Designing a minibinder against FlgB

A tyrosine stands out among the valines and methionines of this binding site, offering both an aromatic ring and a hydroxyl group. It belongs to the target, the flagellar basal body rod protein FlgB from Alphaproteobacteria. All structures here are models, and every effect on binding is a computed estimate untested by experiment.

Target sequence: MAILNLDVLNVYSAMARHAAESQKVSATNIAHANDPDYKAQHVEAFQDFLARAASSGAVDTGDPAFKTFETDFANSPNGNSVNLELEMFRATDAQGQHEMALSVYTKSLDLLRTAIGRKG

Starting binder, 75 residues: SLEKDIQEAIEKIRKEVEEAKKIKDPILRRKAANDALAFSLILQSEIAKKKGLSKQETLKVIYILFKAFMDFMNN

Structure prediction before any mutation:
Amino acid sequence: MAILNLDVLNVYSAMARHAAESQKVSATNIAHANDPDYKAQHVEAFQDFLARAASSGAVDTGDPAFKTFETDFANSPNGNSVNLELEMFRATDAQGQHEMALSVYTKSLDLLRTAIGRKG
Amino acid sequence: SLEKDIQEAIEKIRKEVEEAKKIKDPILRRKAANDALAFSLILQSEIAKKKGLSKQETLKVIYILFKAFMDFMNN
Repeated sequence: MAILNLDVLNVYSAMARHAAESQKVSATNIAHANDPDYKAQHVEAFQDFLARAASSGAVDTGDPAFKTFETDFANSPNGNSVNLELEMFRATDAQGQHEMALSVYTKSLDLLRTAIGRKG
Repeated sequence: SLEKDIQEAIEKIRKEVEEAKKIKDPILRRKAANDALAFSLILQSEIAKKKGLSKQETLKVIYILFKAFMDFMNN
């Protein structure tokens, strides 16, 4: 029996890539924490990406592009907007989201491989 | 109807998240919750395919169930 719905697997893959992008962005912000005029960047919440994908045919969950925006908080005297505590929290949160995405993706493959057609 | 199927899936997610929250070990609790989400999404993707939903309609169902899961986990 072939896998019945690649859209679900693409969503889990997109979730993992979202978490990886979030980790990369937080790491970049931390690396620039002392750079004058640097503005911290952050990735949209994954559920906002998914809501856009659900409402638009132009969004590709198989090759996702995530929106970014600047952190909204007071600038330091040198114009840098990085908050190290917040960035470390976001990096840890993204790590947890990445683990969730991989766990769900792996479980989904196991379920599709061993038992198909269970209906509510 | 599709709406009824979605509501049944939401209620199943709620019950499974409630059971997962009874697990004291936070690692095992998270795994149980993730398994509940995975199962619910696969079940609904099967229903969506059987009912002939478009890709956009299927993604909307997935979004609804994912949102419900996150709400229950944070409640």

The binder meets the target with its second and third helices. Each trial changes the best binder so far, called the baseline, and is compared with it.

Problem 1. What does M73H, near the end of helix 3, do to the starting design?

Solution. Computed binding stays about level. Neither methionine nor histidine makes a lasting contact with the target, which probably explains the indifference. The baseline stands.

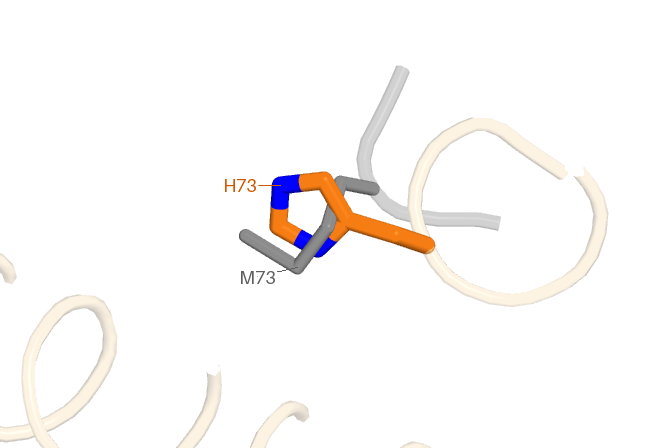
M73H, with the old side chain gray and the new one orange; target residues, blue in close-ups, are too distant to appear here. Only one of the repeated predictions is pictured each time, with dashes for its possible hydrogen bonds; a bond that most other predictions lack is treated as absent in the text.

Problem 2. How does L37F/I42L/K49N/M73H fare, with all but its last change in helix 2?

Solution. Computed binding goes up sharply, and all four changes enter the baseline. Where L37 only grazed target Y12, the larger F37 lies against target M15, M100 and V104, a nonpolar patch suited to an aromatic ring. L42 keeps the contact with target L111 and trades S108 and L112 for L4. K49 hardly reached target L4, whereas the short amide of N49 hydrogen bonds to target N5 and the backbone of I3. H73 just brushes target M100.

Nearby, binder L41 gains target V8 and V104, and binder S45 gains target L4. Better packing and the new hydrogen bonds plausibly contribute, but the trial cannot credit any one change.

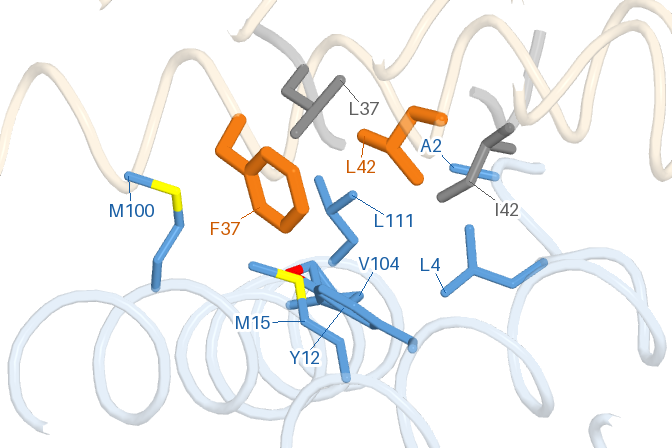
I42L and L37F with target L4, Y12, M15, M100, V104 and L111.

Problem 3. What follows from Q56Y, early in helix 3?

Solution. The change is predicted to impair binding severely and is dropped. Binder Q56 hydrogen bonds to the backbone of target A53 and A54, near the end of a helix. A rigid, bulky ring may not fit where the flexible glutamine does, but the variant cannot be placed reliably on the target, so this remains an inference.

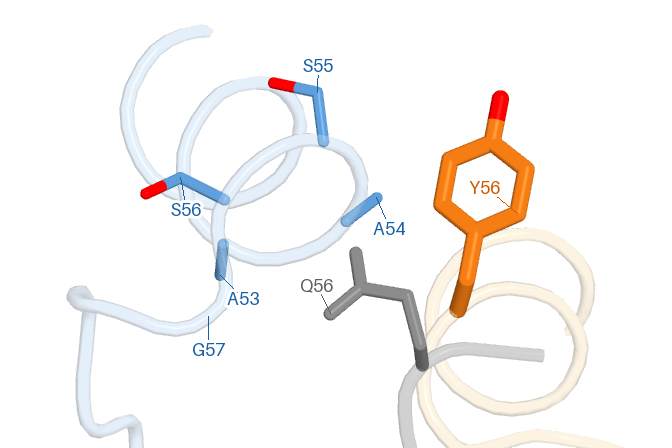
Q56Y beside the target stretch from A53 to G57.

Problem 4. L41A shortens a side chain in the middle of helix 2. What is the effect?

Solution. The variant comes out ahead in the prediction and becomes the baseline. Leucine touched target V8, Y12 and V104; alanine gives up V8 and retains the others. Binder Q44 now rests on target Y12 and hydrogen bonds to it, while binder A38 reaches target S103. The smaller side chain seems to let its neighbors settle against the target.

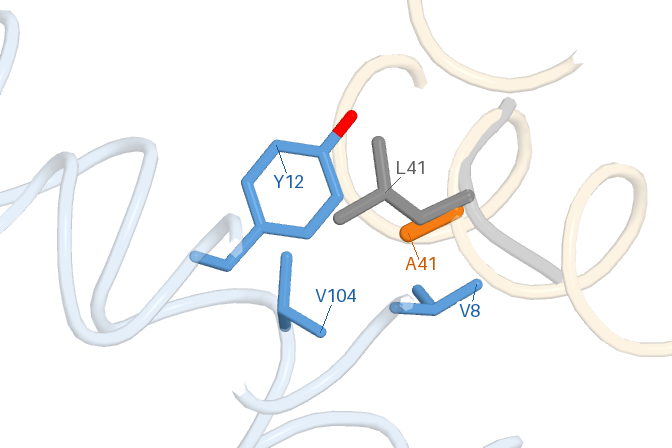
L41A with target V8, Y12 and V104.

Problem 5. How does R30K/A41R/L59F/K60R, spread over both contact helices, compare?

Solution. Computed binding goes down steeply, so the baseline is kept. In it, binder R30 forms a salt bridge with target E99, and binder L59 and K60 lean on target A53 and A54, respectively. The variant yields no dependable bound structure. A long, charged arginine at position 41, against target Y12 and V104, is a reasonable suspect, though the other changes may share the blame.

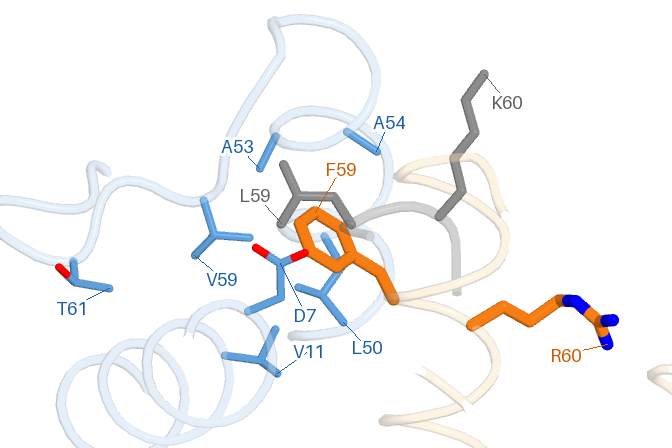
L59F and K60R with target D7, V11, L50, A53, A54 and T61.

Problem 6. What happens with N34K/F37V/S45W/T58H, three changes in helix 2 and one in helix 3?

Solution. This set comes out far behind in the prediction and is discarded. In the baseline, N34 meets target M100 and S103, F37 covers target Y12, M15, M100 and V104, and T58 touches target D7. Binder S45 nestles against target L4 and N5, hydrogen bonding to the latter's backbone. Valine could leave the nonpolar patch underfilled and tryptophan could crowd the loop, but the modeled complex is too uncertain to show either.

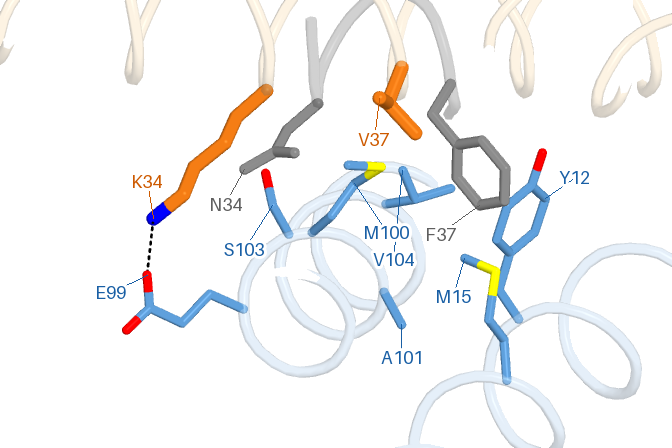
F37V and N34K with target Y12, M15, E99, M100, S103 and V104.

Problem 7. Where does N34L/A41V/L42E/I62A, which alters both helices, leave the design?

Solution. Predicted binding is roughly unchanged, as is the baseline. L34 lies against target E99 and M100, without the backbone hydrogen bond that joined N34 to target S103. V41 keeps alanine's partners. E42 leaves target L4 and L111 for I3 and a salt bridge with K107, and binder S45 shifts from target L4 and N5 to I3. Where I62 pressed on target V8, V11 and L50, A62 makes only glancing contact. Gains and losses may cancel.

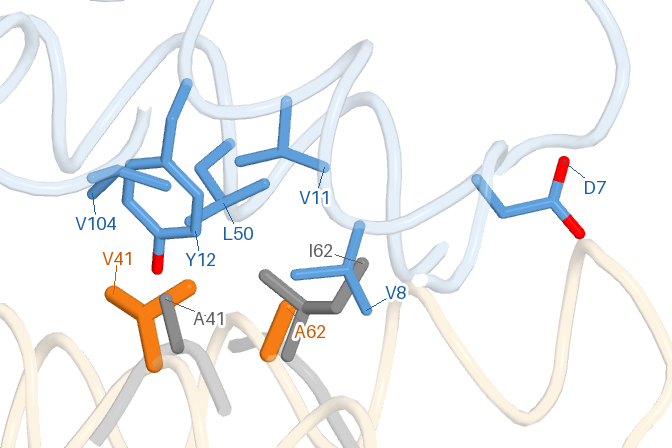
A41V and I62A with target V8, V11, Y12, L50 and V104.

Problem 8. What does H73L do at the end of helix 3?

Solution. The prediction hardly moves, and histidine stays. H73 rests on target M100, which leucine only skims, suggesting that this contact contributes little.

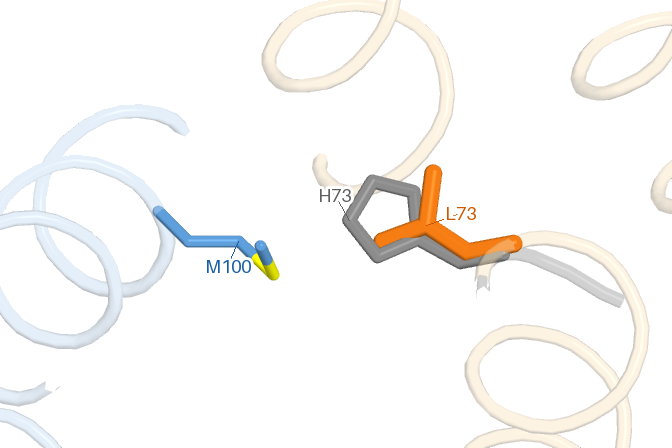
H73L beside target M100.

Problem 9. A38I enlarges a side chain in helix 2. What is the effect?

Solution. Computed binding holds steady, and the baseline keeps alanine. Isoleucine retains target S103 and K107 and adds V104, while binder K67 gains target Q47. However, binder L42 loses target L4, and binder N34 loses target M100 and rearranges its hydrogen bond to S103. There appears to be room for a branched side chain, with contacts merely redistributed.

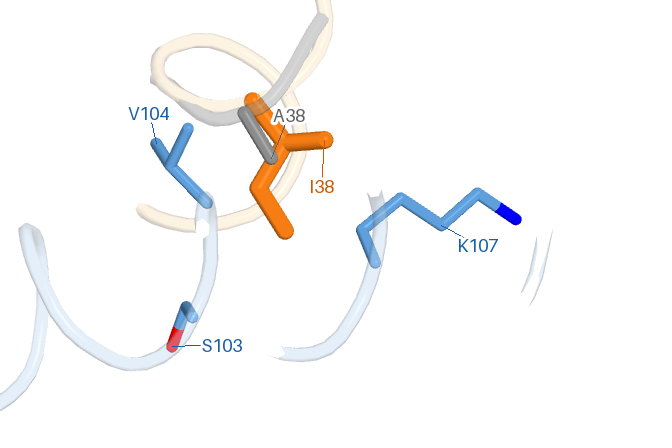
A38I with target S103, V104 and K107.

Problem 10. How does F37L/A41L/L42R/N49R, entirely within helix 2, perform?

Solution. It is predicted to diminish binding greatly and is not kept. No trustworthy arrangement of the complex emerges. Positions 37 and 41, which face target Y12 and V104, revert to their starting leucines. Arginines replace L42, which sat against target L4 and L111, and N49, which hydrogen bonded to target I3 and N5. Poorer packing, lost hydrogen bonds and positive charge near target K107 could all play a part.

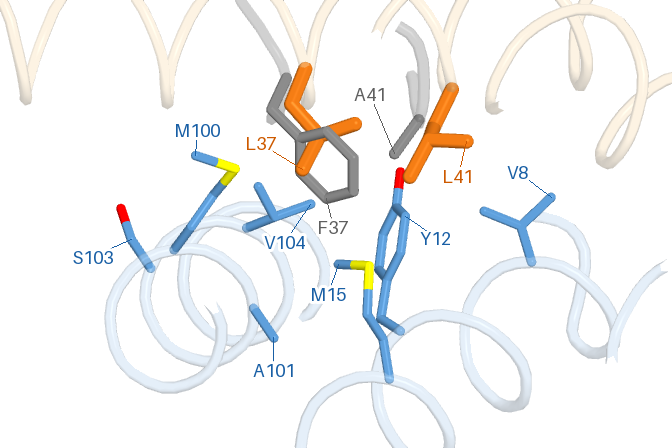
F37L and A41L with target V8, Y12, M15, M100 and V104.

Problem 11. What comes of F37A/N49D/K60G/F66L, with two changes in each contact helix?

Solution. Computed binding goes down, and the baseline remains. Of the patch that F37 covered, A37 retains only target M100. L66 holds target Y12 and F46 but loses M15, Q47 and L50. D49 lacks asparagine's hydrogen bonds and merely brushes target M1 and A2, while G60 scarcely reaches target A54.

Binder A38 and A41 also lose target S103 and V104, respectively, although binder D35 gains a salt bridge with target K107. Shrinking both aromatic side chains probably uncovers nonpolar surface, but their share of the loss is not isolated.

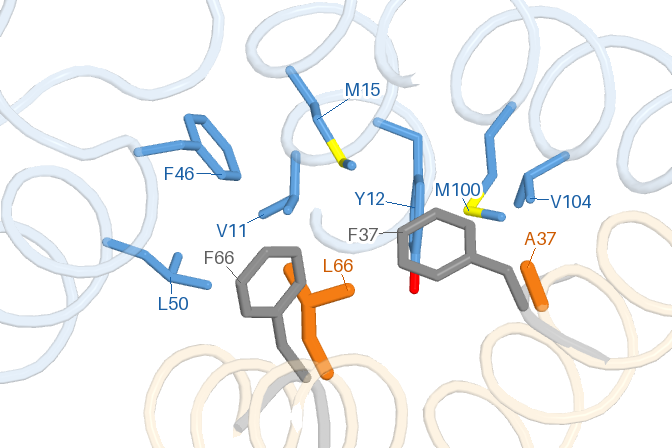
F66L and F37A with target Y12, M15, F46, L50, M100 and V104.

Problem 12. How does Q56K, early in helix 3, compare with the baseline?

Solution. The two are about even in the prediction, so glutamine stays. Lysine hydrogen bonds to the backbone of target S55 instead of A53 and A54. Taken with Q56Y, this suggests that the position accepts a flexible polar side chain more readily than a ring.

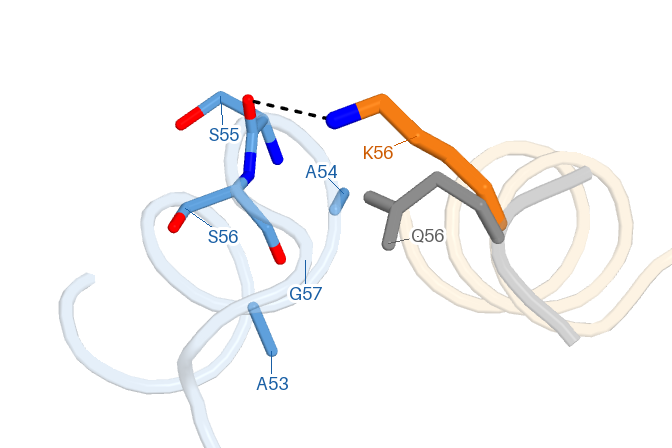
Q56K with target A53, A54, S55, S56 and G57.

Problem 13. T58S removes a methyl group in helix 3. What follows?

Solution. No real difference in binding is predicted, and the change is left out. Serine touches target D7 as threonine did, and binder I62 now touches it too. The methyl group seems dispensable.

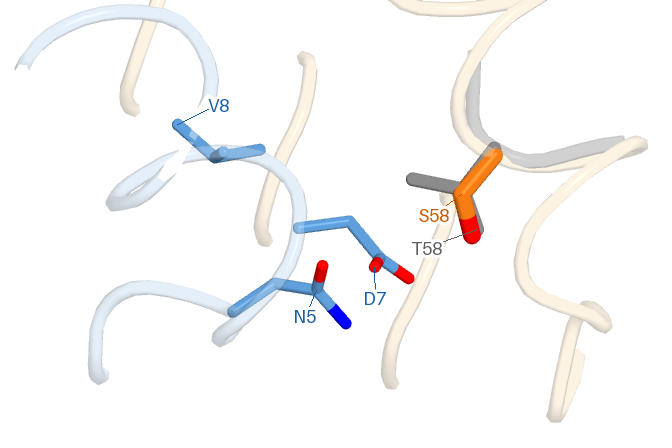
T58S with target N5, D7 and V8.

Problem 14. What is the result of N49E/Q56K/I62V/Y63F, mostly in helix 3?

Solution. Computed binding is much the same, and the baseline carries on. E49 lies along target I3 and N5, keeping a hydrogen bond to N5. V62 and F63 preserve their predecessors' partners, so the hydroxyl of binder Y63 appears unnecessary. K56 only grazes target A54 and S55, hinting that lost hydrogen bonds alone do not explain Q56Y. Elsewhere, binder Q44, S45 and L59 gain target V8, I3 and T61, respectively, while binder L42 loses target L4.

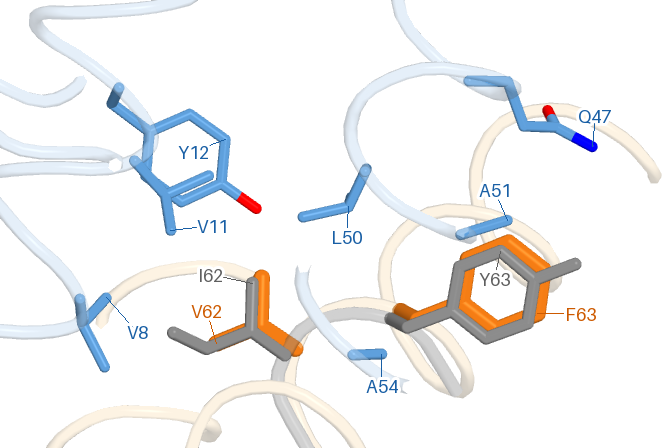
I62V and Y63F with target V8, V11, L50, A51 and A54.

Problem 15. What does R30M, which removes a charge early in helix 2, do?

Solution. It leaves predicted binding essentially where it was, and arginine is retained. The salt bridge to target E99 gives way to a faint contact. Charge pairs at the edge of an interface compete with water, which may be why this one matters little.

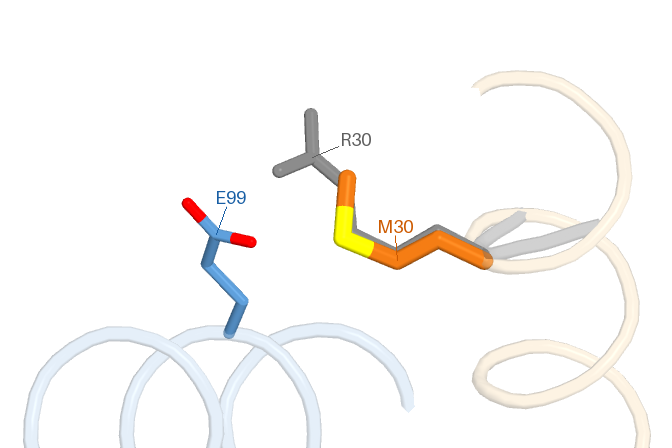
R30M beside target E99.

Problem 16. H73M restores the starting residue in helix 3. How does it fare?

Solution. The prediction is close to a tie, and the baseline keeps H73. Methionine loses the contact with target M100 and finds no stable replacement. With methionine, histidine and leucine performing alike, the gain in trial 2 probably came from its helix 2 changes.

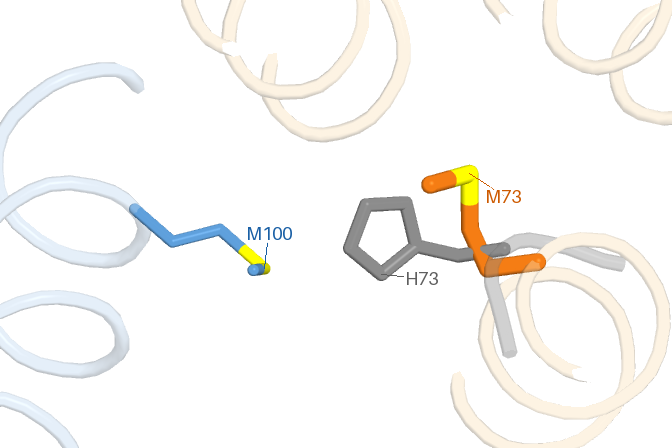
H73M beside target M100.

The best design overall is that of trial 4. It carries L37F/L41A/I42L/K49N/M73H, a combination predicted to boost binding greatly over the start, and its interface is modeled with confidence.

Final sequence: SLEKDIQEAIEKIRKEVEEAKKIKDPILRRKAANDAFAFSALLQSEIANKKGLSKQETLKVIYILFKAFMDFHNN

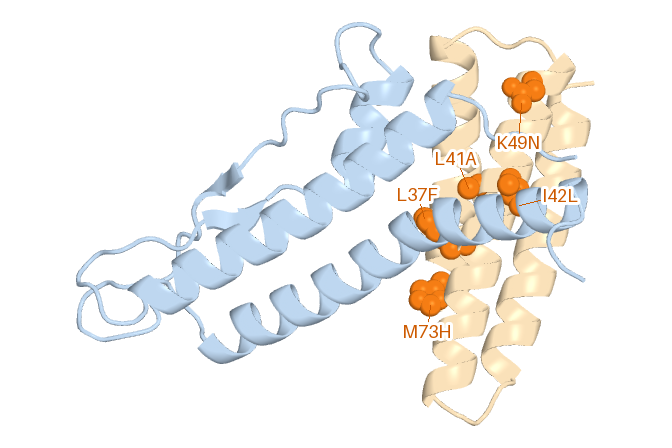
The final complex, with the target pale blue, the binder pale orange and the side chains that differ from the start as orange spheres.

The predictions favor a binder that covers the nonpolar surface around target Y12 and M15, with F37 reaching toward target M100 and V104 and F66 toward target F46 and L50. Every variant that gives up F37 falls behind, though always alongside other changes. The clearest single preference is for alanine over leucine at binder position 41, accompanied by a hydrogen bond from binder Q44 to target Y12; valine is tolerated there in one combination.

Along the target loop from I3 to N5, the favored design has nonpolar L42, small polar S45 and hydrogen-bonding N49, although glutamate at 42 or 49 is accepted in combination. Nonpolar side chains at binder 62 and an aromatic ring at 63 extend the interface over target V8, V11, L50 and A54. Binder positions 30, 38, 58 and 73 tolerate the single changes tried.

The predictions argue against tyrosine at binder 56, where glutamine or lysine serves. Less certainly, because the changes came in groups, they disfavor smaller side chains at 37 and 66, tryptophan at 45, and arginine at 41, 42 or 49.